Mutating a minibinder against a Streptomyces barstar domain protein

The target is a barstar (barnase inhibitor) domain-containing protein from Streptomyces.

Target sequence: MRSKVPFDITRPVAPWVVFGPRDAAEFTEQAAAFSAAGGRVYEVDARDLVDGAAVCDAFARAVGYPGSFGWNWDALVDRLDDLGDALTGGVGIVVVVRGADALLGADHLKVFMTMLCLGADRANNEVDPDGNLRDEPVVIEHFVFLLDELRAEEFAAVIEHPDLVVGVERDFLTVTLDLDVWRPDPAGRPKAP

Starting binder: MKRKYSEKEKAIYEFLFIRLLRMVRDSGPSSKEFGLAFMSYLVDRVGFDKDYLLRIWNEELNK

Predicted structure:
Amino acid sequence: MRSKVPFDITRPVAPWVVFGPRDAAEFTEQAAAFSAAGGRVYEVDARDLVDGAAVCDAFARAVGYPGSFGWNWDALVDRLDDLGDALTGGVGIVVVVRGADALLGADHLKVFMTMLCLGADRANNEVDPDGNLRDEPVVIEHFVFLLDELRAEEFAAVIEHPDLVVGVERDFLTVTLDLDVWRPDPAGRPKAP
Amino acid sequence: MKRKYSEKEKAIYEFLFIRLLRMVRDSGPSSKEFGLAFMSYLVDRVGFDKDYLLRIWNEELNK
């Protein structure tokens, strides 16, 4: 039986968010492979991620985005397209968040994870949530949260929500969207349940 | 050059806004900043009416 790594940041596939030990060989190996393929690796300090405005500013500083530009799935794709191959290498980006232990007490973490996953889902997929072919190119996009001392499983309780799919496997916690929840009704306007 | 958004695209954005606000309601108060940032984007870049989105905001967060 082969042991599988529960994520692949080098391909346009979920999960979009991974928490794990900062020295995990899987992170080092995949980041190196991604860079070798032309992708860009950006780093952010978790202390800069305290609220929505701070998150937008931190990502703008790290990747070169304007201020509050890049924090939803459409704005992320638009910004990468606007900034061209220099920021993505023509392949995509991975954003590495250092010191993510600091986020365990953040009461915004579920919403933050949701916004990251929404952005990545749009960037990585050739179709929109309605199943229509997109006219933007696929851009590989993932978010890696490096832990200095905490175990990734400690984040499960603070991230879990019915609208998210949270996995805990080996030393990693993974987050993606429950697509049954986040895909709009094809007939048009959303309805409140 | 920023693209224009169709009515279908705006309907998708409105759906996402509502779902995000429900997540904000289920989360701590600092998560409201993400809702405000998304609302600001929808007004400034997508072209939504601010008073319209504020009505949705109040409706969803007061449930």
């Amino acid at each position: 039986m082969r042991s599988k790594v529960p994520f692949d940041i080098t391909r346009p596939v979920a999960p979009w968010v991974v928490f794990g030990p900062r020295d995990a060989a899987e992170f080092t190996e995949q980041a190196a492979a991604f860079s070798a393929a032309g992708g860009r690796v950006y780093e952010v300090d978790a202390r800069d991620l305290v609220d929505g405005a701070a998150v937008c500013d931190a990502f703008a500083r790290a990747v070169g985005y304007p201020g509050s530009f890049g924090w939803n799935w459409d704005a992320l794709v638009d910004r990468l397209d606007d900034l061209g191959d220099a920021l993505t290498g023509g392949v995509g980006i991975v954003v590495v968040v250092r010191g993510a232990d600091a986020l365990l007490g953040a009461d915004h973490l579920k919403v933050f994870m949701t916004m990251l996953c929404l952005g990545a889902d749009r960037a990585n997929n050739e179709v929109d949530p309605d199943g229509n072919l997109r006219d933007e190119p696929v851009v590989i996009e993932h978010f890696v949260f490096l832990l200095d001392e905490l175990r990734a499983e400690e984040f499960a309780a603070v991230i879990e929500h019915p609208d998210l799919v949270v996995g805990v496997e080996r030393d990693f916690l993974t987050v993606t969207l429950d697509l049954d929840v986040w895909r709009p009704d094809p007939a048009g306007r959303p309805k409140a349940p | 050059m920023k693209r224009k958004y169709s009515e279908k695209e705006k309907a998708i954005y409105e759906f996402l806004f509502i779902r995000l606000l429900r997540m904000v309601r289920d989360s701590g108060p600092s998560s409201k900043e993400f809702g405000l940032a998304f609302m600001s984007y929808l007004v400034d870049r997508v072209g939504f009416d601010k008073d319209y989105l504020l009505r949705i905001w109040n409706e969803e967060l007061n449930k």

All structures and binding effects here are computed rather than measured, and would need confirming by experiment.

1. The mutant S27->Y scores far below the starting design, which remains the baseline. The binder's S27, on helix 1, only grazes the target's D107, K110 and V111. With tyrosine there, the complex has no reliable predicted arrangement. A plausible reading is that the ring needs more room than this spot offers.

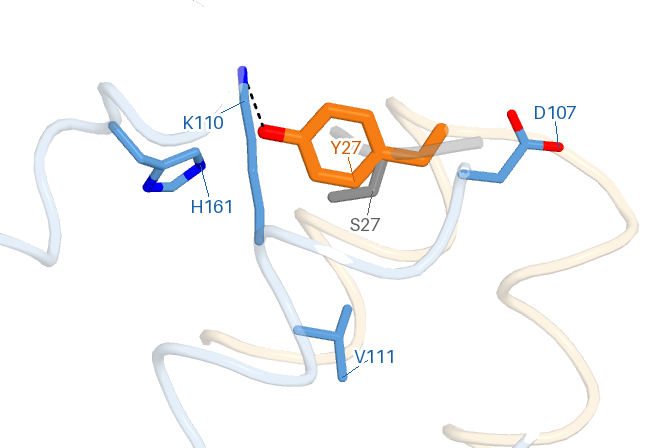
The binder's S27->Y near target D107, K110, V111 and H161, with the old side chain gray, the new one orange and target residues blue. Only one of the repeated predictions is pictured each time, with dashes for its possible hydrogen bonds; a bond that most other predictions lack is treated as absent in the text.

2. With R19->M and E60->K together, computed binding goes down sharply. R19, on the binder's helix 1, forms a salt bridge with target D163 and lies against target V181 and W182, while E60, on helix 3, has no lasting contact. The mutant cannot be placed with confidence. Methionine keeps a long, greasy chain but gives up the charge, making it the likelier culprit, though the pair does not isolate it.

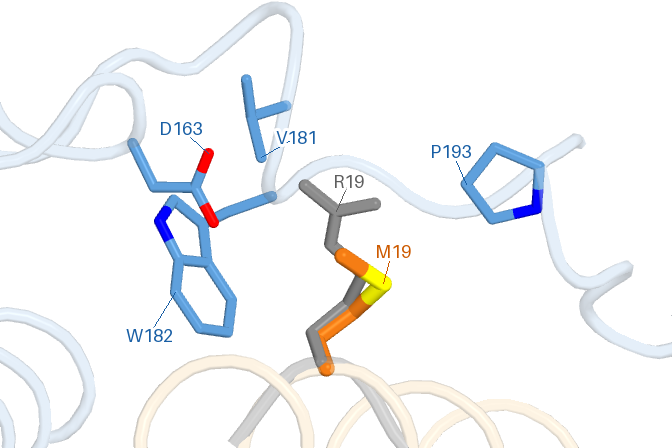
R19->M overlaid on the baseline's pose, with target D163, V181, W182 and P193.

3. M23->R makes a much poorer predicted binder. The methionine, on helix 1, nestles among the target's K110, V111, T114 and H161, and no dependable binding mode emerges once it is replaced. Arginine would bring a positive charge into a partly nonpolar site beside a target lysine, which could cost both desolvation and repulsion.

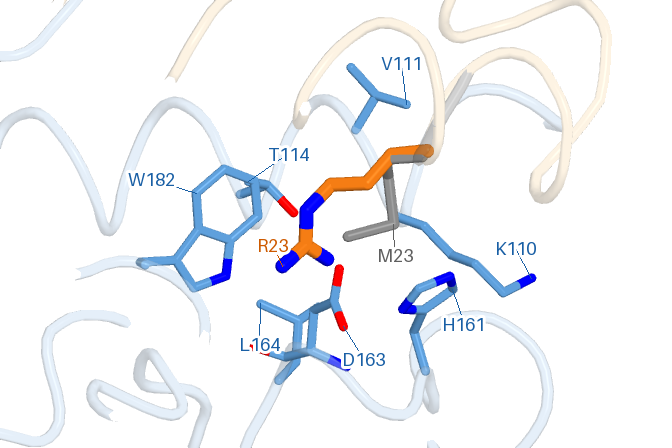
M23->R laid onto the baseline's pose, with target residues including K110, V111, T114 and H161.

4. For L20->F, the predicted effect is positive, and this mutant becomes the baseline. The leucine on the binder's helix 1 touches target V111 and M115. Phenylalanine keeps both and also reaches target W71, T114 and L118. The larger, flat side chain seems to fill a hydrophobic patch that leucine only partly covers, and it leaves no polar group needing a partner.

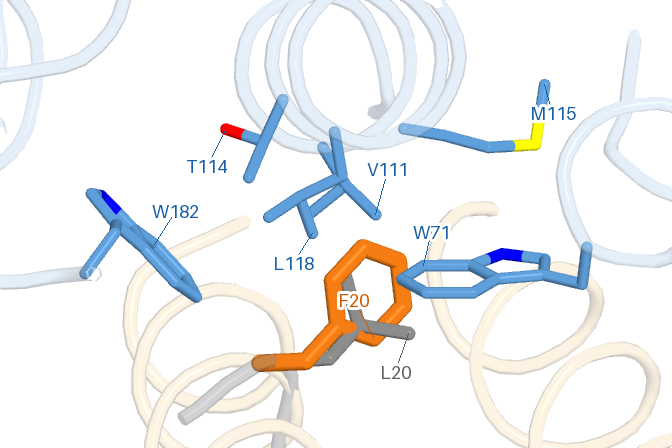
L20->F among target W71, V111, T114, M115, L118 and W182.

5. The pair R19->D and F34->Y is far inferior by the score, and its placement on the target is uncertain. Aspartate puts a negative charge where the binder's R19 paired with target D163. On helix 2, F34 sits in a largely nonpolar pocket of target G52, V55, H108, V111, F112 and M115, where a tyrosine hydroxyl might be buried without a partner. Either mutation could be responsible.

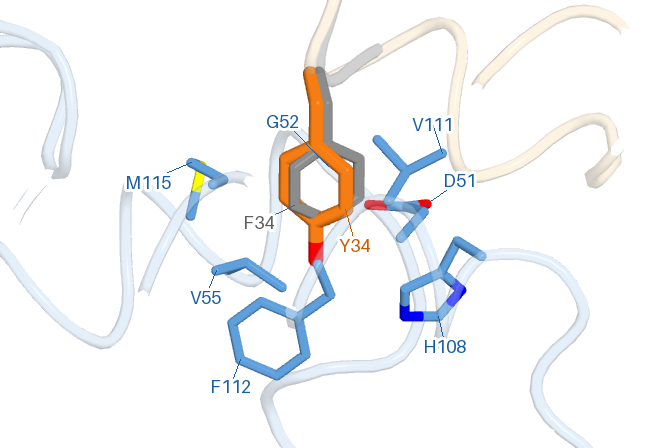
F34->Y superimposed on the baseline's pose, with target residues including G52, V55, H108, V111, F112 and M115.

6. R19->Y, on its own, scores far below the baseline. No trustworthy complex is predicted. An aromatic ring could in principle lie against the target's V181 and W182, but it cannot reproduce the salt bridge to target D163. This single mutation suggests that arginine's charge, reach or both matter here.

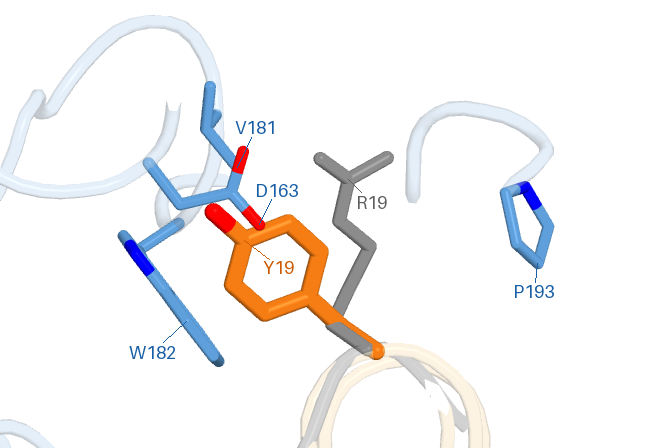
R19->Y set onto the baseline's pose, beside target D163, V181, W182 and P193.

7. Combining Y5->K with R22->K leaves computed binding about level, so neither is kept. Y5, in the binder's opening loop, gives up a hydrogen bond to target D74, and the lysine only brushes target D78. Position 22, on helix 1, has no steady partner either way. The binder also shifts: its F38 and Y41 meet target W73 and its R45 pairs with target D82, while its I12 and F15 lose target P129 and P190. These gains and losses may roughly cancel.

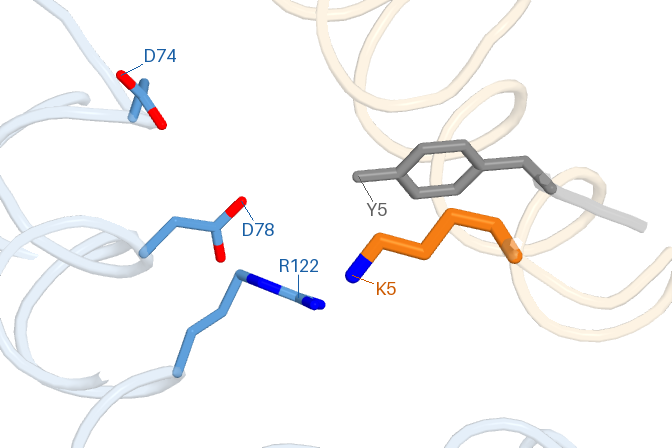
Y5->K near target D74, D78 and R122.

8. The mutant carrying K8->L and L16->V, both on helix 1, is a poorer predicted binder. The binder's K8 has a faint contact with target D130, which leucine loses. Valine at 16 keeps the contact with target W182 and adds target L118, so the decline is not simply lost packing. Removing a positive charge near an acidic loop could hurt, as could valine's lower helix propensity, but the two cannot be separated.

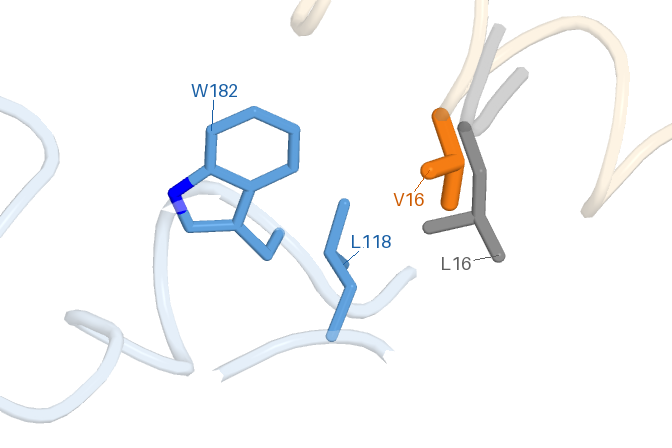
L16->V next to target L118 and W182.

9. R3->K with S6->G scores about even with the baseline and is not adopted. Both lie in the binder's opening loop. R3 forms a salt bridge with target D74 but also sits near the like charge of target R122, whereas lysine just skims target D81. Position 6 goes from no regular contact to a light touch on target P129. Losing an attraction and a repulsion together may explain the flat result.

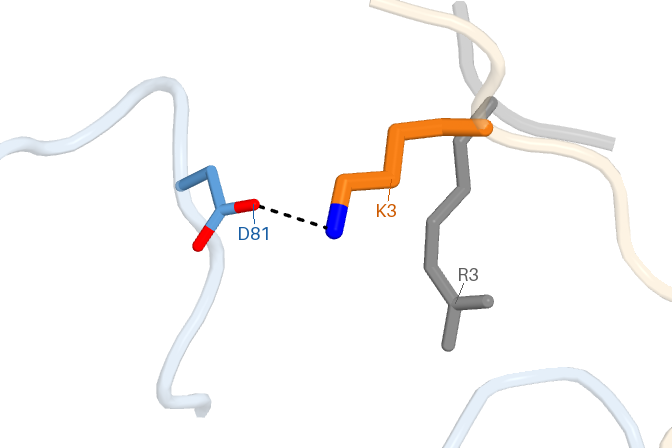
R3->K near target D81, with the earlier binder laid onto the mutant's pose.

10. The predicted effect of S6->Y is neutral, and the baseline stands. Neither side chain holds on to the target from this loop position, so the ring adds bulk without adding interface. Elsewhere, the binder's K8 gains a salt bridge to target D130, while its D26 and S30 lose hydrogen bonds to target H161 and D107.

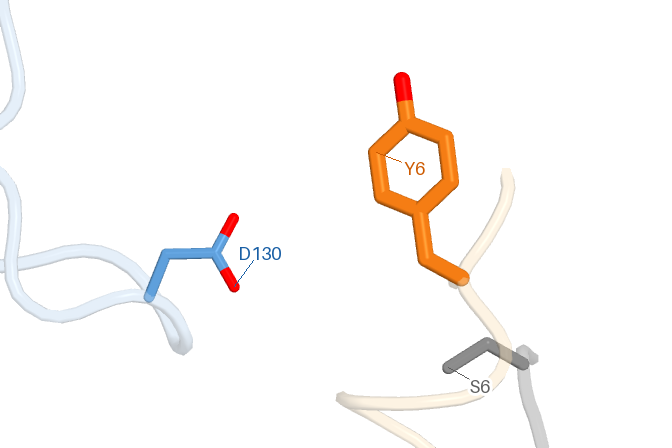
S6->Y, with target D130.

11. With K2->R and S27->A, computed binding goes up, and both mutations enter the baseline. Loop position 2 has no stable target contact before or after. Alanine at 27 stays lightly against target D107 and V111, and being small and helix-friendly, it may suit a spot where tyrosine scored poorly. Elsewhere, the binder's Y5 gains a hydrogen bond to target R122, its S30 a backbone hydrogen bond with target G52, and its M23 a contact with target W182. Binder M23 and V24 loosen from target V111, and M23 also leaves target L164. The gain may come from this resettling, and neither mutation can claim it alone.

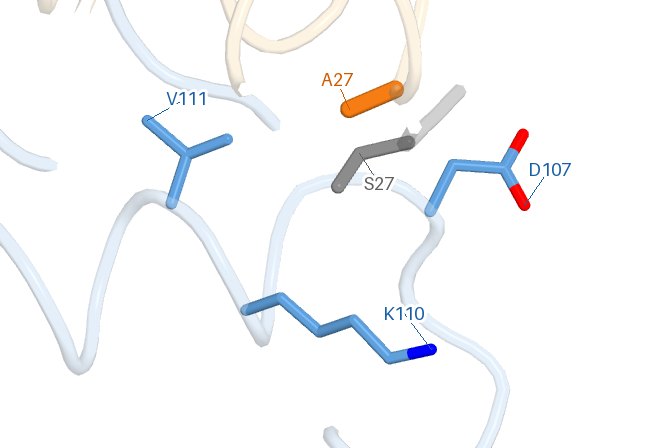
S27->A beside target D107, K110 and V111.

12. K32->I plus Y41->F, both on helix 2, is neither superior nor inferior by the score, and is set aside. Position 32 stays clear of the target. Phenylalanine at 41 rests against target W71 and N72 just as tyrosine does, suggesting that the ring matters more than the hydroxyl. The binder's F15 and R45 pick up target W182 and N72, while its S30 and E33 let go of target G52.

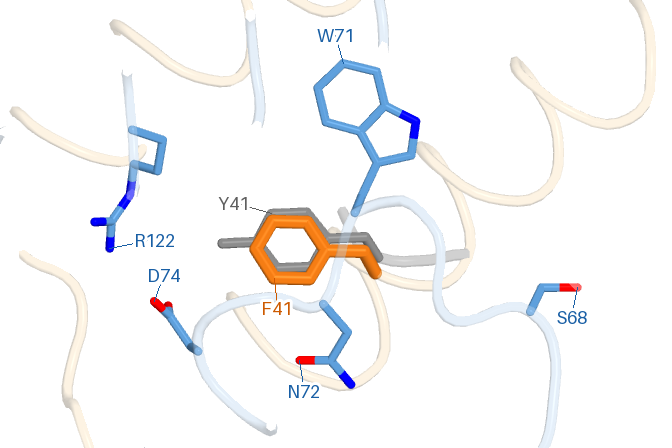
Y41->F with target S68, W71, N72, D74 and R122.

13. The mutant with F15->Y and E33->V scores below the baseline. On helix 1, F15 touches target P184. Tyrosine keeps that contact, adds target W182, R189 and P190, and hydrogen-bonds to the backbone of target V181. On helix 2, E33 lies along target G52, A53 and C56, but valine reaches only G52. The hydrogen bonds from binder Y5 to target R122 and binder S30 to target G52 also disappear. More contacts at one position evidently do not guarantee a better prediction, though which mutation causes the decline is unresolved.

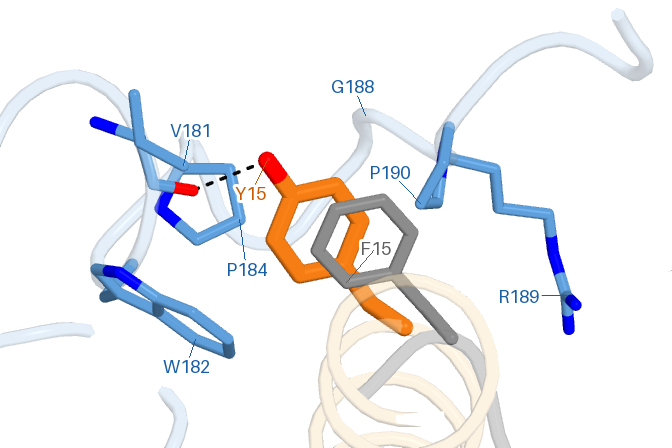
F15->Y among target residues including V181, W182, P184, R189 and P190.

14. For R19->A with R45->S, the predicted effect is strongly negative, and the binder's position becomes uncertain. Alanine is too short and uncharged to stand in for R19 at target D163, V181 and W182. Serine likewise shortens R45, which extends from helix 2 to target D74 and A75. The result fits the other replacements of R19, so it says little about R45 itself.

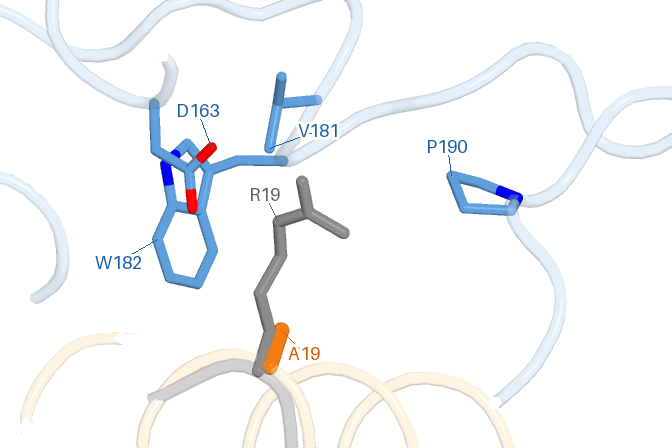
R19->A overlaid on the baseline's pose, with target D163, V181, W182 and P190.

15. E33->G leaves computed binding essentially unchanged and is not carried forward. Glycine only grazes target G52, A53 and C56, where the glutamate lay. The binder's E14 gains a salt bridge to target R189 and its F15 meets target W182, while its Y5 and R45 lose target R122 and D74, respectively. The glutamate side chain looks dispensable, so its absence alone is unlikely to explain mutant 13.

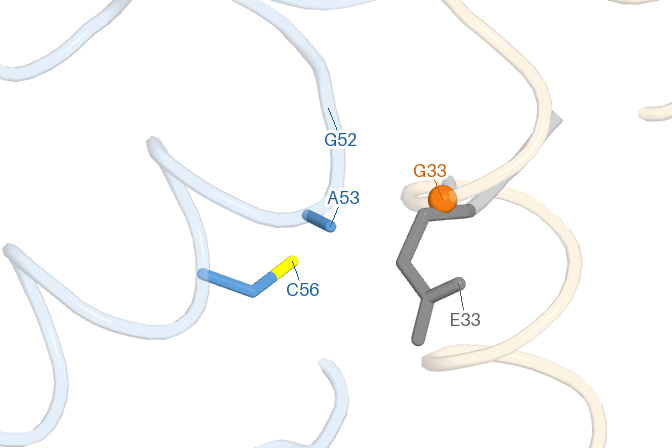
E33->G facing target G52, A53 and C56.

16. R3->V is inferior by the score. In the current baseline, this loop arginine forms a salt bridge with target D128, though it is still near target R122. Valine finds no steady partner, and the binder's Y5 loses its hydrogen bonds to target D74 and R122. Since lysine was tolerated in mutant 9, a long, positive side chain may help hold the loop against this acidic region.

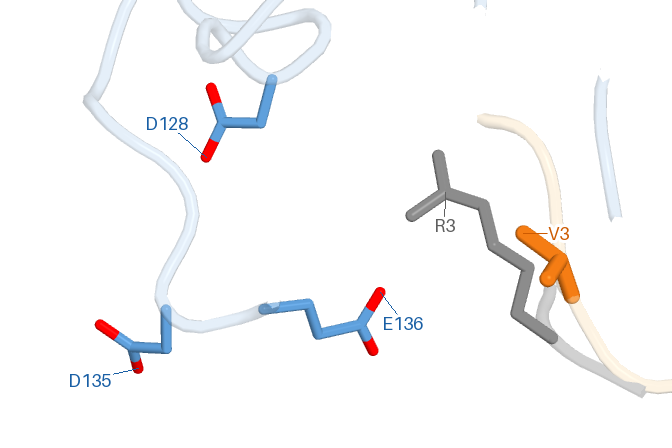
R3->V near target D128, D135 and E136.

17. Computed binding goes down steeply with V24->T. On helix 1, the valine only just reaches target V111, and threonine sits more firmly against it. The binder's M23 trades target K110 and W182 for V111, and its Y5 loses target R122, while its S6 and G28 gain hydrogen bonds to target D130 and D107. A hydroxyl beside a nonpolar residue may be unfavorable, but the contacts do not clearly account for so large a drop.

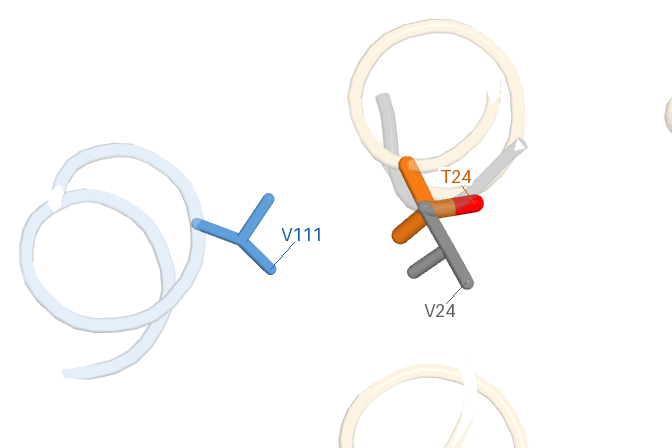
V24->T against target V111.

18. R2->K with R22->K gives a much poorer predicted binder, so the baseline is retained. Neither position has a persistent target contact before or after, and both keep their charge. Even so, the binder's Y5 loses its hydrogen bonds to target D74 and R122, and its S30 loses the one to target G52, while its V24 settles against target V111. The effect appears indirect, and its size is unexplained, especially as R22->K was tolerated in mutant 7.

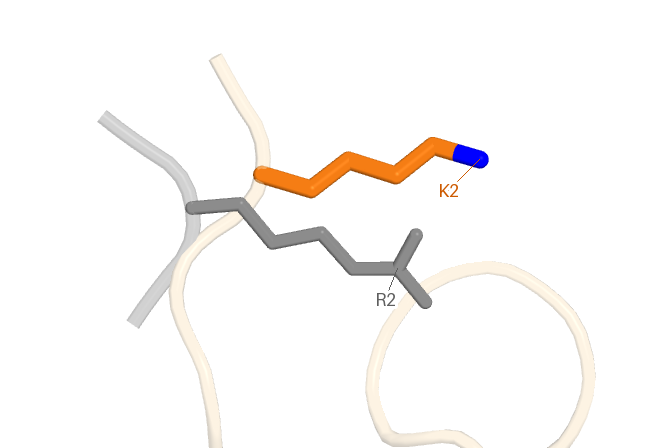
R2->K, with no target residue close enough to be drawn.

The best design overall is mutant 11, which carries K2->R, L20->F and S27->A. It scores far above the starting design, and its interface is predicted with confidence.

Final binder: MRRKYSEKEKAIYEFLFIRFLRMVRDAGPSSKEFGLAFMSYLVDRVGFDKDYLLRIWNEELNK

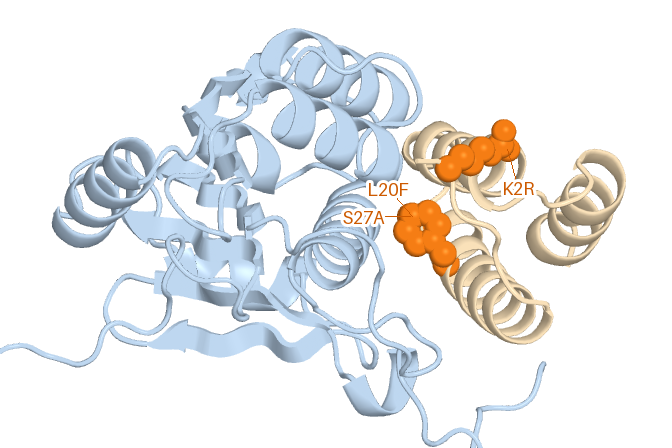
The whole final complex, with the target pale blue, the binder pale orange and the side chains that differ from the start as orange spheres.

The predictions favor a binder that covers the target's nonpolar surface around V111 and M115 from two helices. Phenylalanine at binder position 20 is the one improvement traced to a single mutation. Beside it, binder F34 fills the pocket by target V55 and F112, and binder M23 lies between target K110, T114, H161 and W182. Binder L16, F38 and Y41 extend the packing to target W182 and W71, and position 41 appears to accept phenylalanine too.

Around that core, the predictions favor arginine at binder position 19, facing target D163, since every mutant lacking it scores far lower. They also prefer a positive side chain at binder position 3, a small one at 27, and valine over threonine at 24. Positions 6 and 33 look more forgiving. The changes to avoid are a positive charge at 23, a bulky ring at 27 and, less certainly, a hydroxyl on the ring at 34. Even conservative swaps away from the interface deserve checking, because they can alter predicted contacts elsewhere.